Target, probable flagellum biosynthesis repressor protein FlbT 2 from Bradyrhizobium diazoefficiens: MKISLRAGERIYINGAVLRVDRKVSVELVNDVMFLLEGQIMQASDATTAMRQLYFIVQLMLMNPTDVRDASALYGQHHAALVAVCESREMLDGLVAIDELVGATRYFEALKRIRALFPVEQAILAGVATDIPFEAA

Starting antibody Fv, with VH and VL each numbered sequentially: VH: QVQLVQSGAEVKKPGASVKVSCKAFGYTFTNYAIHWVRQAPGQGLEWVGWINPRRGKTRYAQKFQGRVTMTRDTSISTAYMELSRLRSDDTAVYYCARFLGFDTPAFDSWGQGTMVTVSS VL: DIQMTQSPSSVSASVGDRVTIACQASQYIFNNLNWYQQRPGKAPQLLIYKTSNLESGVPSRFSGSGSGTDFTLTINSLQPEDFATYYCQQGLPIPGTFGGGTKLEIK

The two are predicted to dock like this:
């Protein structure tokens, strides 16, 4: 896998933090867990339910030595979201995320969660107008 | 203005059942979950369960599994909680509360409460 | 289920005092912590949601802070109407569980 990094950008790989002093292309020649700086969510930014799910999966990717605690938190949080969610698009996304997490494909799970942030924002914007859920 | 209005106080004997109603006003009933919370005299708040009024989906606290049933009638915007095989320690005020959703997970409106007294 | 531990269980204070109430969750709950006020004989009322957001009509002398597992409700310059019981409650994950309550009494 090839990764493009901008000048000053950081990448997190297996507990190491790398920073480049210029635009470079880096090839990962074997499978490793990594996050680009722009993909790392800070705890203070995990203010919505989907951002909280993102942060939990991020912990699983970045802290492989203590995955059990993060996995338990994930299961509880994911089940709560499925139980209260009325959006078909969100429910389909949550199912896809759970499949990826179960297969230890955490990077792809983070991409899917991030793709749902606009869907969550639309739900938030609709709370004040009581937008009804449409059955599938 | 959002309002939840509950049925009146009930006095029951041990082994009986009670059904408390909660009628919603001032909002679209099917857009928000209704939770049930009880408070024994002089005690704290205890979660009983919730119902999604659109789909009828429910979840109950483990200690009430098999004894509680939550239903709703969307045509009259009313939620119900039925508790069976009553015991004296079920004596409490029972509240319904509106849950705003997973992005604002709080009870913004509460019913006035229904006193259920279980005595021999 | 998540255990919510609230302290103190009661506090005596005077009008004008500053009071703090602590709430601890048995596991990480992010910012999903709410505070309710219950006056004697009345239903609880939402005071603060998601740790620090004041519900409409709540005076600015109330504030909430914390994150993760440790949360605090602060009341600056107590007023006579503030003598009530206060409950913390985690809103996610479900089931939402309550702290044991803090009774605030006039001294």
């Amino acid at each position: 896998m090839k990764i493009s990094l901008r000048a000053g950008e950081r990448i997190y790989i297996n507990g190491a933090v790398l920073r480049v002093d210029r635009k470079v292309s880096v090839e990962l020649v074997n499978d490793v867990m990594f996050l680009l700086e722009g993909q790392i969510m800070q705890a203070s930014d995990a203010t919505t339910a989907m951002r909280q799910l993102y942060f939990i999966v991020q912990l699983m990717l970045m802290n492989p030595t203590d995955v059990r605690d993060a996995s338990a938190l994930y299961g509880q949080h994911h089940a709560a979201l499925v139980a209260v969610c009325e959006s078909r698009e969100m429910l389909d996304g949550l199912v896809a995320i759970d499949e990826l997490v179960g297969a230890t494909r955490y990077f792809e799970a983070l991409k899917r969660i991030r793709a749902l942030f606009p869907v969550e924002q639309a739900i938030l914007a609709g709370v004040a107008t009581d937008i009804p859920f449409e059955a599938a | 203005q959002v309002q939840l209005v509950q049925s009146g106080a009930e006095v029951k004997k041990p082994g009986a059942s009670v059904k408390v109603s909660c009628k919603a006003f001032g909002y679209t009933f099917t857009n928000y979950a209704i939770h049930w919370v009880r408070q024994a005299p002089g005690q704290g708040l205890e979660w009983v369960g919730w119902i999604n009024p659109r789909r009828g989906k429910t979840r109950y606290a483990q200690k009430f599994q098999g004894r509680v049933t939550m239903t709703r009638d969307t045509s009259i915007s009313t939620a119900y909680m039925e508790l069976s095989r009553l015991r004296s320690d079920d004596t409490a005020v029972y509240y319904c509360a509106r849950f705003l959703g997973f992005d604002t997970p709080a009870f913004d409106s509460w019913g006035q409460g229904t006193m259920v007294t279980v005595s021999s | 289920d998540i255990q919510m531990t609230q302290s103190p269980s009661s506090v005596s204070a005077s009008v004008g005092d500053r009071v703090t109430i602590a709430c601890q969750a048995s596991q990480y709950i992010f910012n999903n912590l709410n505070w309710y006020q219950q006056r004697p004989g009345k239903a609880p009322q939402l005071l603060i949601y998601k740790t620090s957001n004041l519900e409409s009509g709540v005076p600015s002398r109330f504030s909430g802070s914390g994150s993760g597992t440790d949360f605090t409700l602060t009341i600056n310059s107590l007023q006579p109407e503030d003598f009530a019981t206060y409950y913390c409650q985690q809103g996610l994950p479900i089931p939402g569980t309550f702290g044991g309550g803090t009774k605030l009494e006039i001294k």

All structures and binding changes here come from a model's predictions for each variant, not from measurement.

## Variant 1: VH 54, 55 and 103

Together, VH p.Arg54Ile, p.Arg55Gln and p.Asp103Met make predicted binding weaker than in the starting design, our first baseline. In CDR-H2, Arg54 originally rests on target Pro132, while Arg55 forms a salt bridge with target Glu86. In CDR-H3, Asp103 lies near the like-charged target Glu120. The edits remove a possible repulsion but also an attraction, and the model cannot place the antibody reliably.

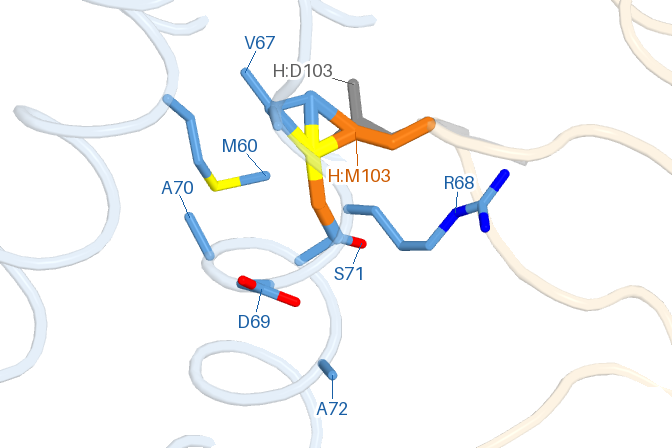
VH p.Asp103Met near target Met60 and Val67 to Ala72, with the old binder laid onto the new pose (old side chain gray, new orange, target blue). Throughout, dashed lines are the polar contacts of just the one model drawn; the discussion ignores those that don't recur across predictions.

## Variant 2: VH 54 and 102

Following VH p.Arg54Ile and p.Phe102Trp, the antibody is expected to bind less tightly. VH Phe102 sits against a hydrophobic patch of target Ala49, Leu81 and Val84. Tryptophan may be too bulky there, but no dependable pose emerges, and replacing VH Arg54 could also be responsible.

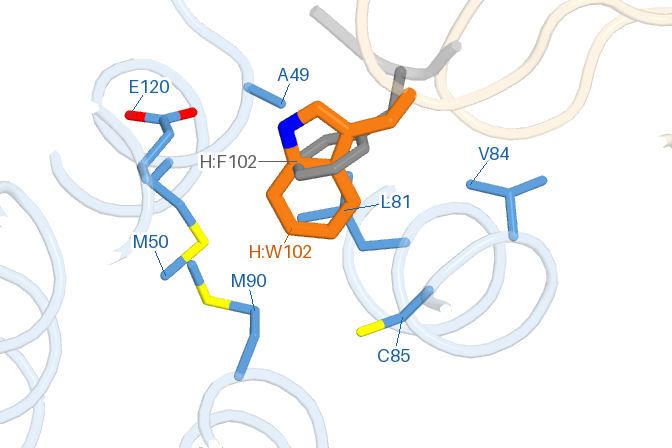
VH p.Phe102Trp with target Ala49, Leu81, Val84 and Glu120.

## Variant 3: VH 102

The VH p.Phe102Tyr variant probably binds worse, according to the model. Tyrosine adds only a hydroxyl to the ring lying on target Ala49, Leu81 and Val84. Burying a hydroxyl without a partner is costly, which might explain the result in this background, though the new pose is too uncertain to tell.

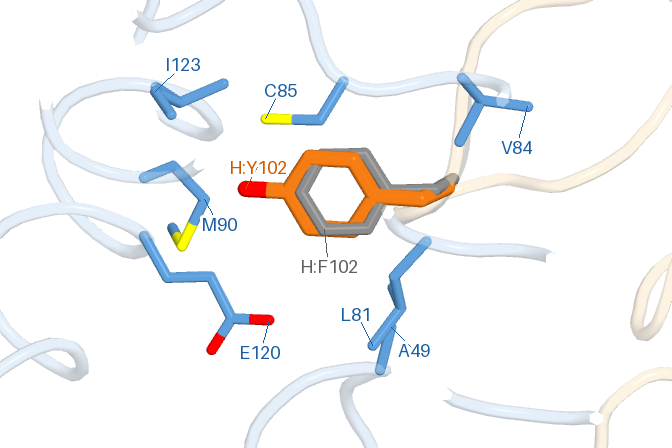
VH p.Phe102Tyr among target Ala49, Leu81, Val84 and Glu120.

## Variant 4: VL 92

VL p.Leu92Phe makes predicted binding much stronger. The CDR-L3 leucine only grazes target Ala49 and Ala80, whereas phenylalanine lies against His77, Ala80 and Leu81 on a target helix. The larger, flat ring probably fills space that leucine leaves empty. Elsewhere, VH Lys57 gains a hydrogen bond to the backbone of target Ala83, and VH Arg54 leaves target Pro132. This variant becomes the baseline.

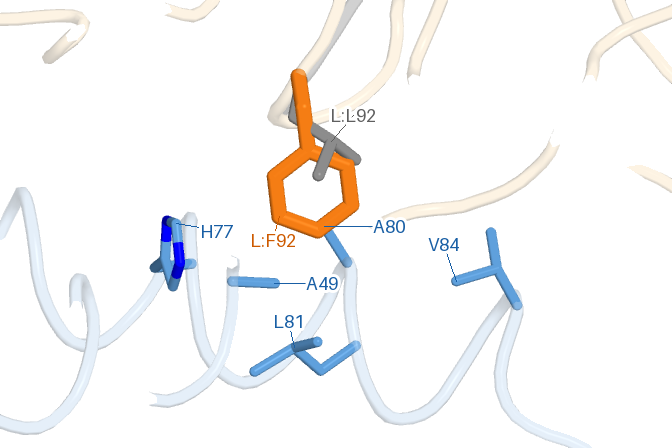
VL p.Leu92Phe beside target Ala49, His77, Ala80 and Leu81.

## Variant 5: VL 30

After VL p.Phe30Ser, the antibody is predicted to bind far less tightly. This CDR-L1 phenylalanine nestles among target Ala46, Gln52, Phe55 and Ile56. Small, polar serine cannot cover that mostly nonpolar surface, and the model no longer settles on a pose. The ring appears to be an anchor, and it stays.

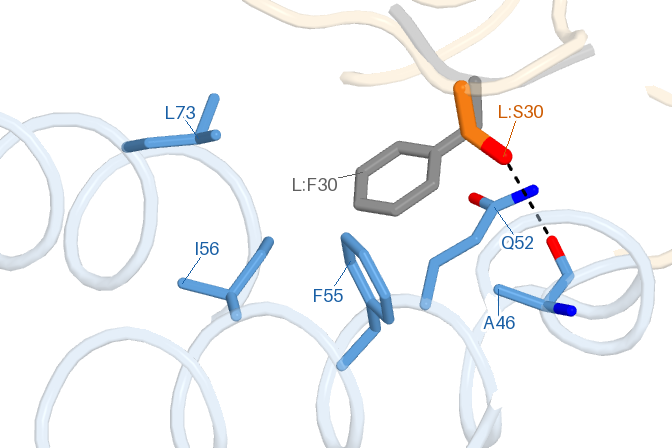
VL p.Phe30Ser with target Ala46, Gln52, Phe55 and Ile56.

## Variant 6: VH 99 and 102

The variant combining VH p.Phe99Gln and p.Phe102Tyr binds better in the prediction. VH 99 has no lasting target contact before or after. At VH 102, the ring leaves target Ala49 and Leu81, keeps Val84 and Glu120, and reaches Cys85, Ile123 and Leu124. It also hydrogen-bonds to target Glu120, while VL Phe92 picks up target Ala49.

The same tyrosine fares poorly in variant 3, so its value seems to depend on context, whether VL Phe92, VH Gln99 or both. Both edits enter the baseline.

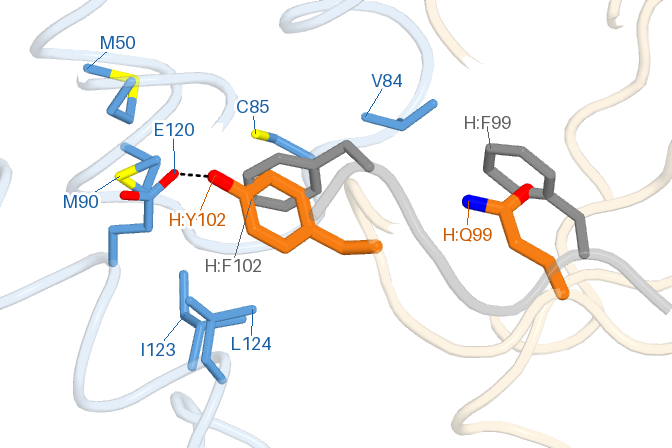
VH p.Phe99Gln and p.Phe102Tyr with target Val84, Cys85, Glu120, Ile123 and Leu124.

## Variant 7: VH 31 and 32, VL 93

VH p.Asn31Ser and p.Tyr32Arg with VL p.Pro93Ser make modelled binding weaker. In CDR-H1, position 31 loses a faint touch on target Pro132, and position 32 has no stable contact either way. VL Pro93 rests against target Gln76, which serine only skims. The pose shifts, and VH Tyr102 loses target Val84 and Cys85, so the cost may extend beyond the edited sites.

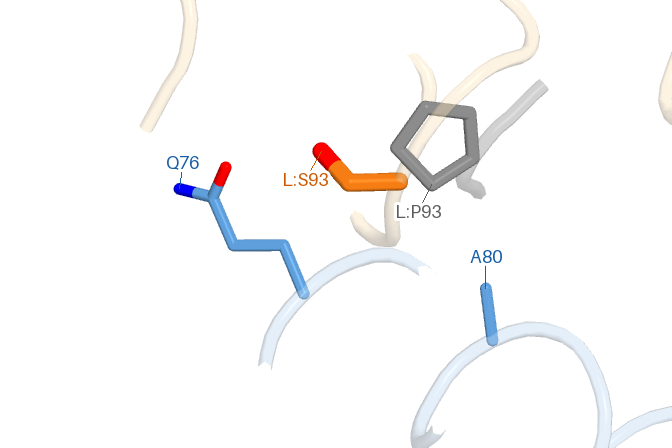
VL p.Pro93Ser beside target Gln76 and Ala80.

## Variant 8: VH 57 and 107, VL 93

Following VH p.Lys57Asp, VH p.Phe107Tyr and VL p.Pro93Ser, the antibody is expected to bind less tightly. VH Lys57 hydrogen-bonds to the backbone of target Val82 and Ala83. Aspartate, shorter and unable to donate such bonds, loses contact. VH 107 stays off the target, and VL Ser93 keeps touching target Gln76. The antibody also shifts, breaking the bond from VH Asn52 to target Glu86.

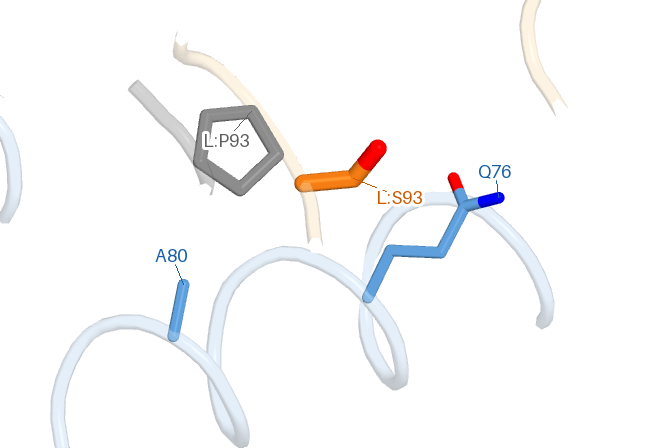
VL p.Pro93Ser with target Gln76 and Ala80.

## Variant 9: VH 32, 101 and 105

The VH p.Tyr32Arg, p.Gly101Arg and p.Pro105Ile variant probably binds better, by the model's estimate. None of the old residues holds a steady target contact. Now VH Arg101 lies against target Leu124, VH Arg32 brushes target Val127, and VH Ile105 remains out of contact. VL Pro93 also gains target Ala80.

Arginine's long hydrocarbon stem can cover a leucine, and replacing glycine and proline may reshape CDR-H3, but these effects cannot be separated. All three edits join the baseline.

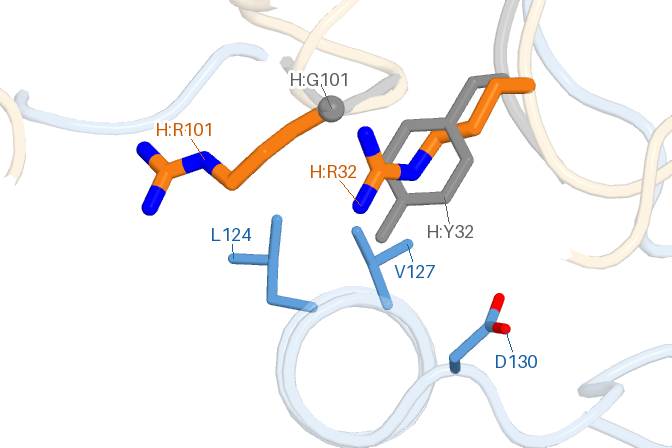
VH p.Tyr32Arg and p.Gly101Arg near target Leu124, Val127 and Asp130.

## Variant 10: VH 57, VL 31

VH p.Lys57Phe with VL p.Asn31Arg leaves predicted binding about the same. VH 57 trades its hydrogen bond to the backbone of target Val82 for a light touch on Ala83, and VL 31 loses its bond to target Gln52. Either these bonds matter little or new contacts compensate, such as VH Arg32 on target Ile131. The baseline is unchanged.

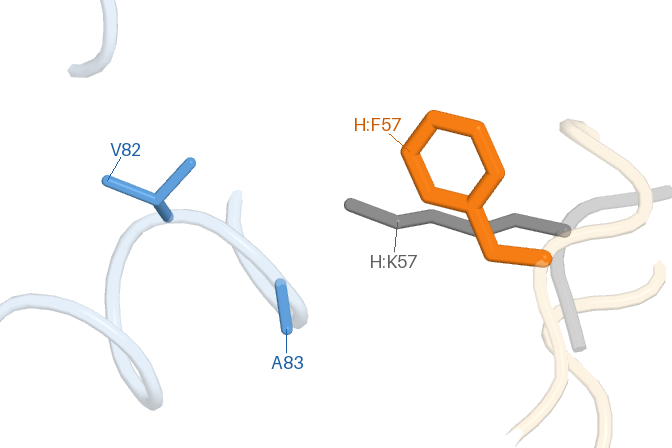
VH p.Lys57Phe beside target Val82 and Ala83.

## Variant 11: VH 57, VL 92

With VH p.Lys57Glu and VL p.Phe92Ser, the antibody is predicted to bind less tightly. VL Ser92 hydrogen-bonds to target His77 but gives up the ring's packing across target Ala49, His77, Ala80 and Leu81. VH Glu57 loses the backbone bond to target Val82. Since variant 10 tolerates losing that bond, the missing ring is the likelier cause, although the new negative charge may contribute.

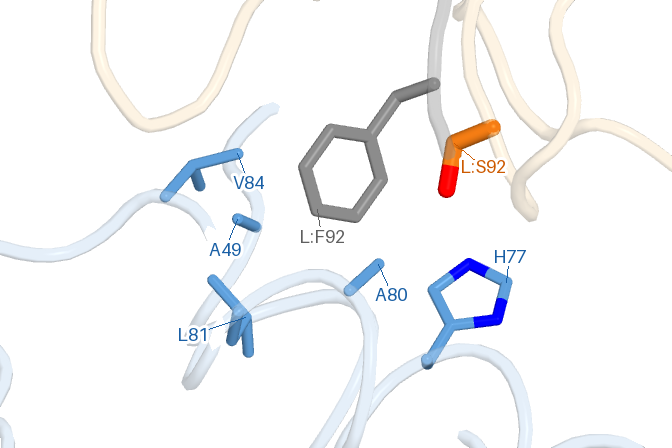
VL p.Phe92Ser with target Ala49, His77, Ala80 and Leu81.

## Variant 12: VL 31 and 94

The VL p.Asn31Tyr and p.Ile94Phe variant binds about as well as the baseline in the model. VL 31 exchanges its hydrogen bond with target Gln52 for packing against Ser44. VL Phe94 reaches target Ala80, but VL Pro93 loses that same residue, and the salt bridge from VH Arg54 to target Glu86 breaks. Gains and losses seem to cancel, and neither edit is kept.

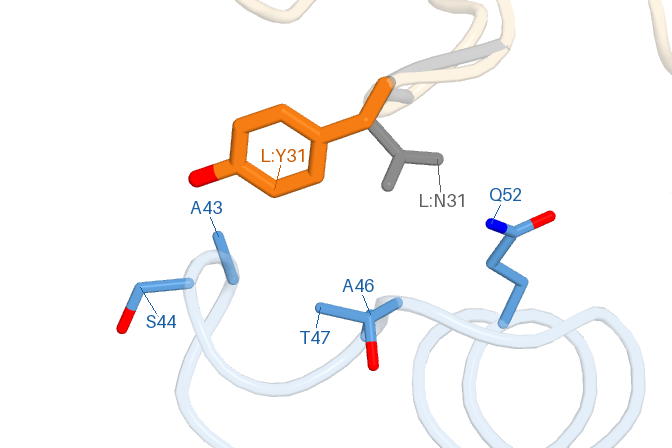
VL p.Asn31Tyr near target Ser44, Thr47 and Gln52.

## Variant 13: VH 103

VH p.Asp103Asn makes computed binding much weaker. Asparagine removes the like charge near target Glu120 and still touches target Ala49, but the hydrogen bond to that alanine's backbone disappears. A carboxylate is a strong acceptor for a backbone NH, so this bond plausibly outweighs the repulsion. An apparent charge mismatch can belong to a useful residue.

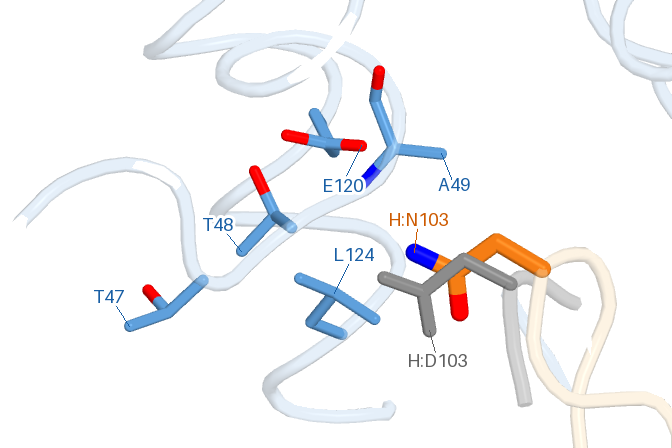
VH p.Asp103Asn with target Thr48, Ala49 and Glu120.

## Variant 14: VH 50, VL 27 and 30

Following VH p.Trp50Tyr, VL p.Gln27Ser and VL p.Phe30Tyr, the antibody is expected to bind far less tightly. VH 50 goes from marginal contact to a hydrogen bond with the backbone of target Ala83, while the shorter VL Ser27 loses the bond to target Gln76. VL Tyr30 keeps phenylalanine's neighbours, perhaps burying its hydroxyl unfavorably. The contacts alone do not explain so large a drop.

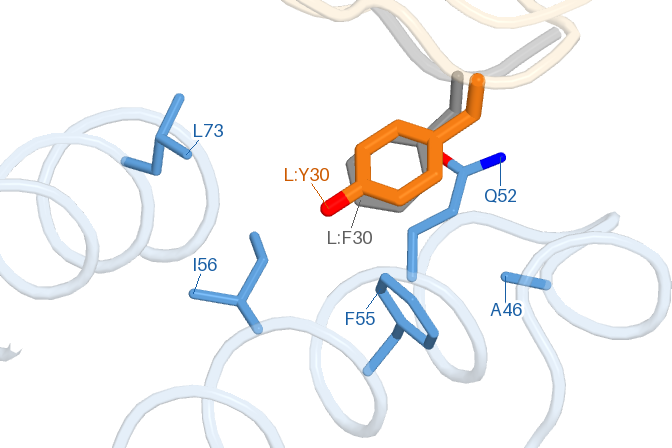
VL p.Phe30Tyr among target Ala46, Gln52, Phe55 and Ile56.

## Variant 15: VH 104

The VH p.Thr104Gly variant probably binds about equally well, the model suggests. Neither residue engages the target steadily, so this CDR-H3 side chain appears dispensable. Elsewhere, VH Arg32 gains a bond to the backbone of target Val127 and VL Pro93 loses target Ala80, with no clear net effect. The baseline keeps threonine.

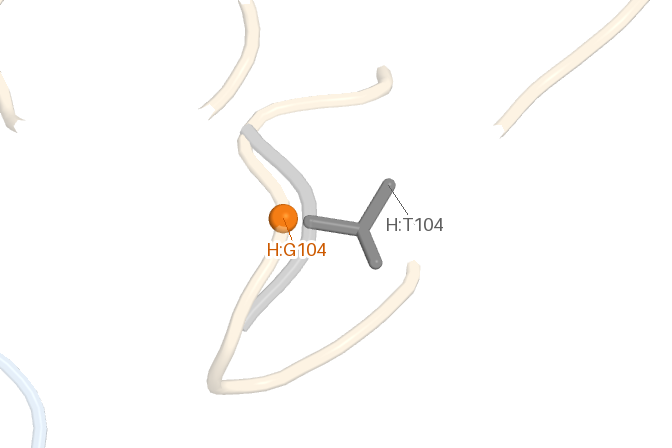
VH p.Thr104Gly, with no target residue near enough to draw.

## Variant 16: VL 93

On its own, VL p.Pro93Ser makes predicted binding much weaker. Proline sits against target Gln76 and Ala80, which serine hardly reaches. Across the interface, VH Asn52 and Arg54 lose their bonds to target Glu86. Proline both offers nonpolar surface and restricts the backbone, so it may also hold the neighbouring VL Phe92 in place. This edit may likewise contribute to the losses in variants 7 and 8.

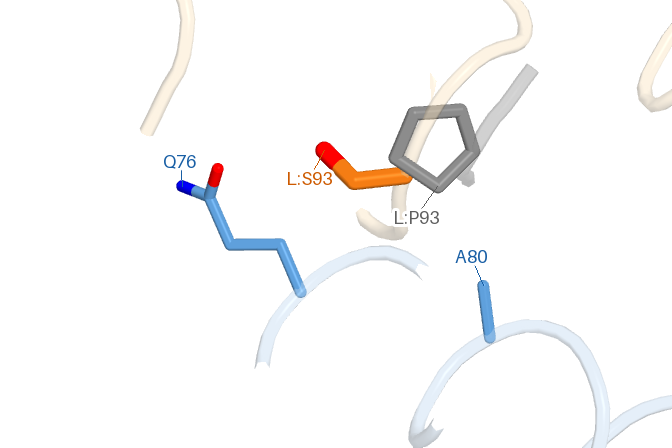
VL p.Pro93Ser next to target Gln76 and Ala80.

## Variant 17: VH 59 and 102, VL 32

After VH p.Arg59Glu, VH p.Tyr102Met and VL p.Asn32Leu, the antibody is predicted to bind far less tightly. Methionine lacks the ring and hydroxyl that VH Tyr102 uses around target Glu120, and leucine cannot reproduce the hydrogen bond from VL Asn32 to target Gln52. VH Arg59 only grazes target Ala83, though its edit reverses a charge. Without a trustworthy new pose or separate edits, the cause remains open.

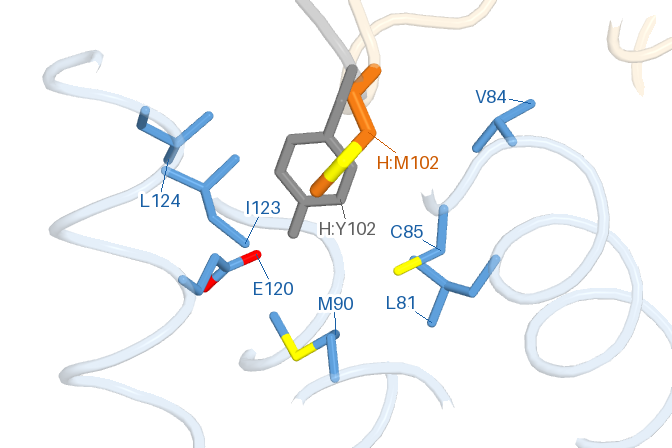
VH p.Tyr102Met with target Val84, Met90, Glu120 and Ile123.

## Variant 18: VH 54, VL 93

The VH p.Arg54Asn and VL p.Pro93Val variant binds far worse in the prediction. VH Asn54 still meets target Glu86, but a hydrogen bond replaces the salt bridge. VL Val93 retains target Gln76 and loses Ala80. Target Ala49 also loses its bond to VH Asp103 and its packing with VL Phe92. This fits a structural role for proline, although the lost charge may matter too.

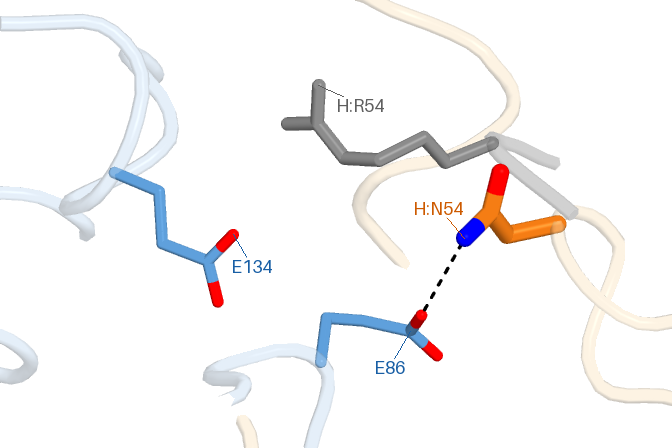
VH p.Arg54Asn near target Glu86 and Glu134.

## The final design and what the target wants

The best design is variant 9, predicted to bind far better than the start and modelled with a confident interface. It carries VL p.Leu92Phe and VH p.Tyr32Arg, p.Phe99Gln, p.Gly101Arg, p.Phe102Tyr and p.Pro105Ile.

Final sequence: VH: QVQLVQSGAEVKKPGASVKVSCKAFGYTFTNRAIHWVRQAPGQGLEWVGWINPRRGKTRYAQKFQGRVTMTRDTSISTAYMELSRLRSDDTAVYYCARQLRYDTIAFDSWGQGTMVTVSS VL: DIQMTQSPSSVSASVGDRVTIACQASQYIFNNLNWYQQRPGKAPQLLIYKTSNLESGVPSRFSGSGSGTDFTLTINSLQPEDFATYYCQQGFPIPGTFGGGTKLEIK

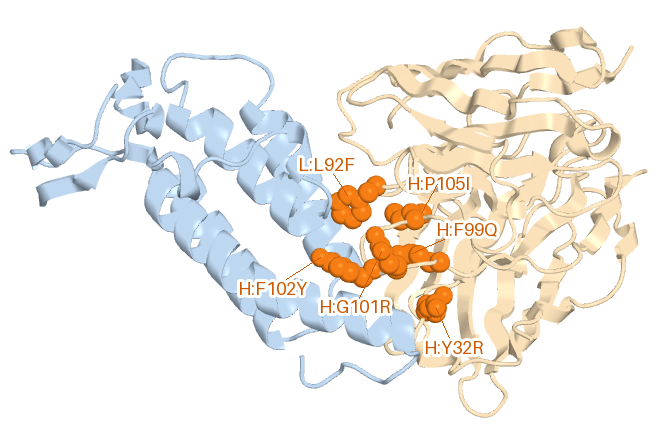
The final complex, with the target pale blue, the antibody pale orange and side chains that differ from the start as orange spheres.

The predictions favor aromatic rings on the target's largely nonpolar helical surfaces. VL Phe30 covers target Phe55 and Ile56, and VL Phe92 covers target His77, Ala80 and Leu81. VH Tyr102 lies among target Val84, Met90, Ile123 and Leu124 and bonds to Glu120, though it is favored only alongside VL Phe92 and VH Gln99.

Around these rings, the predictions favor proline at VL 93 and aspartate at VH 103, bonded to the backbone of target Ala49. Grouped edits give less direct support for arginine at VH 54 and 101 and for hydrogen-bonding amides at VL 27 and 32. VH 104 and VL 31 appear tolerant of change.

The clearest things to avoid are serine at VL 30 or 93 and asparagine at VH 103. Serine at VL 92 and acidic residues at VH 57 are also suspect, although they appear only in combination with other edits.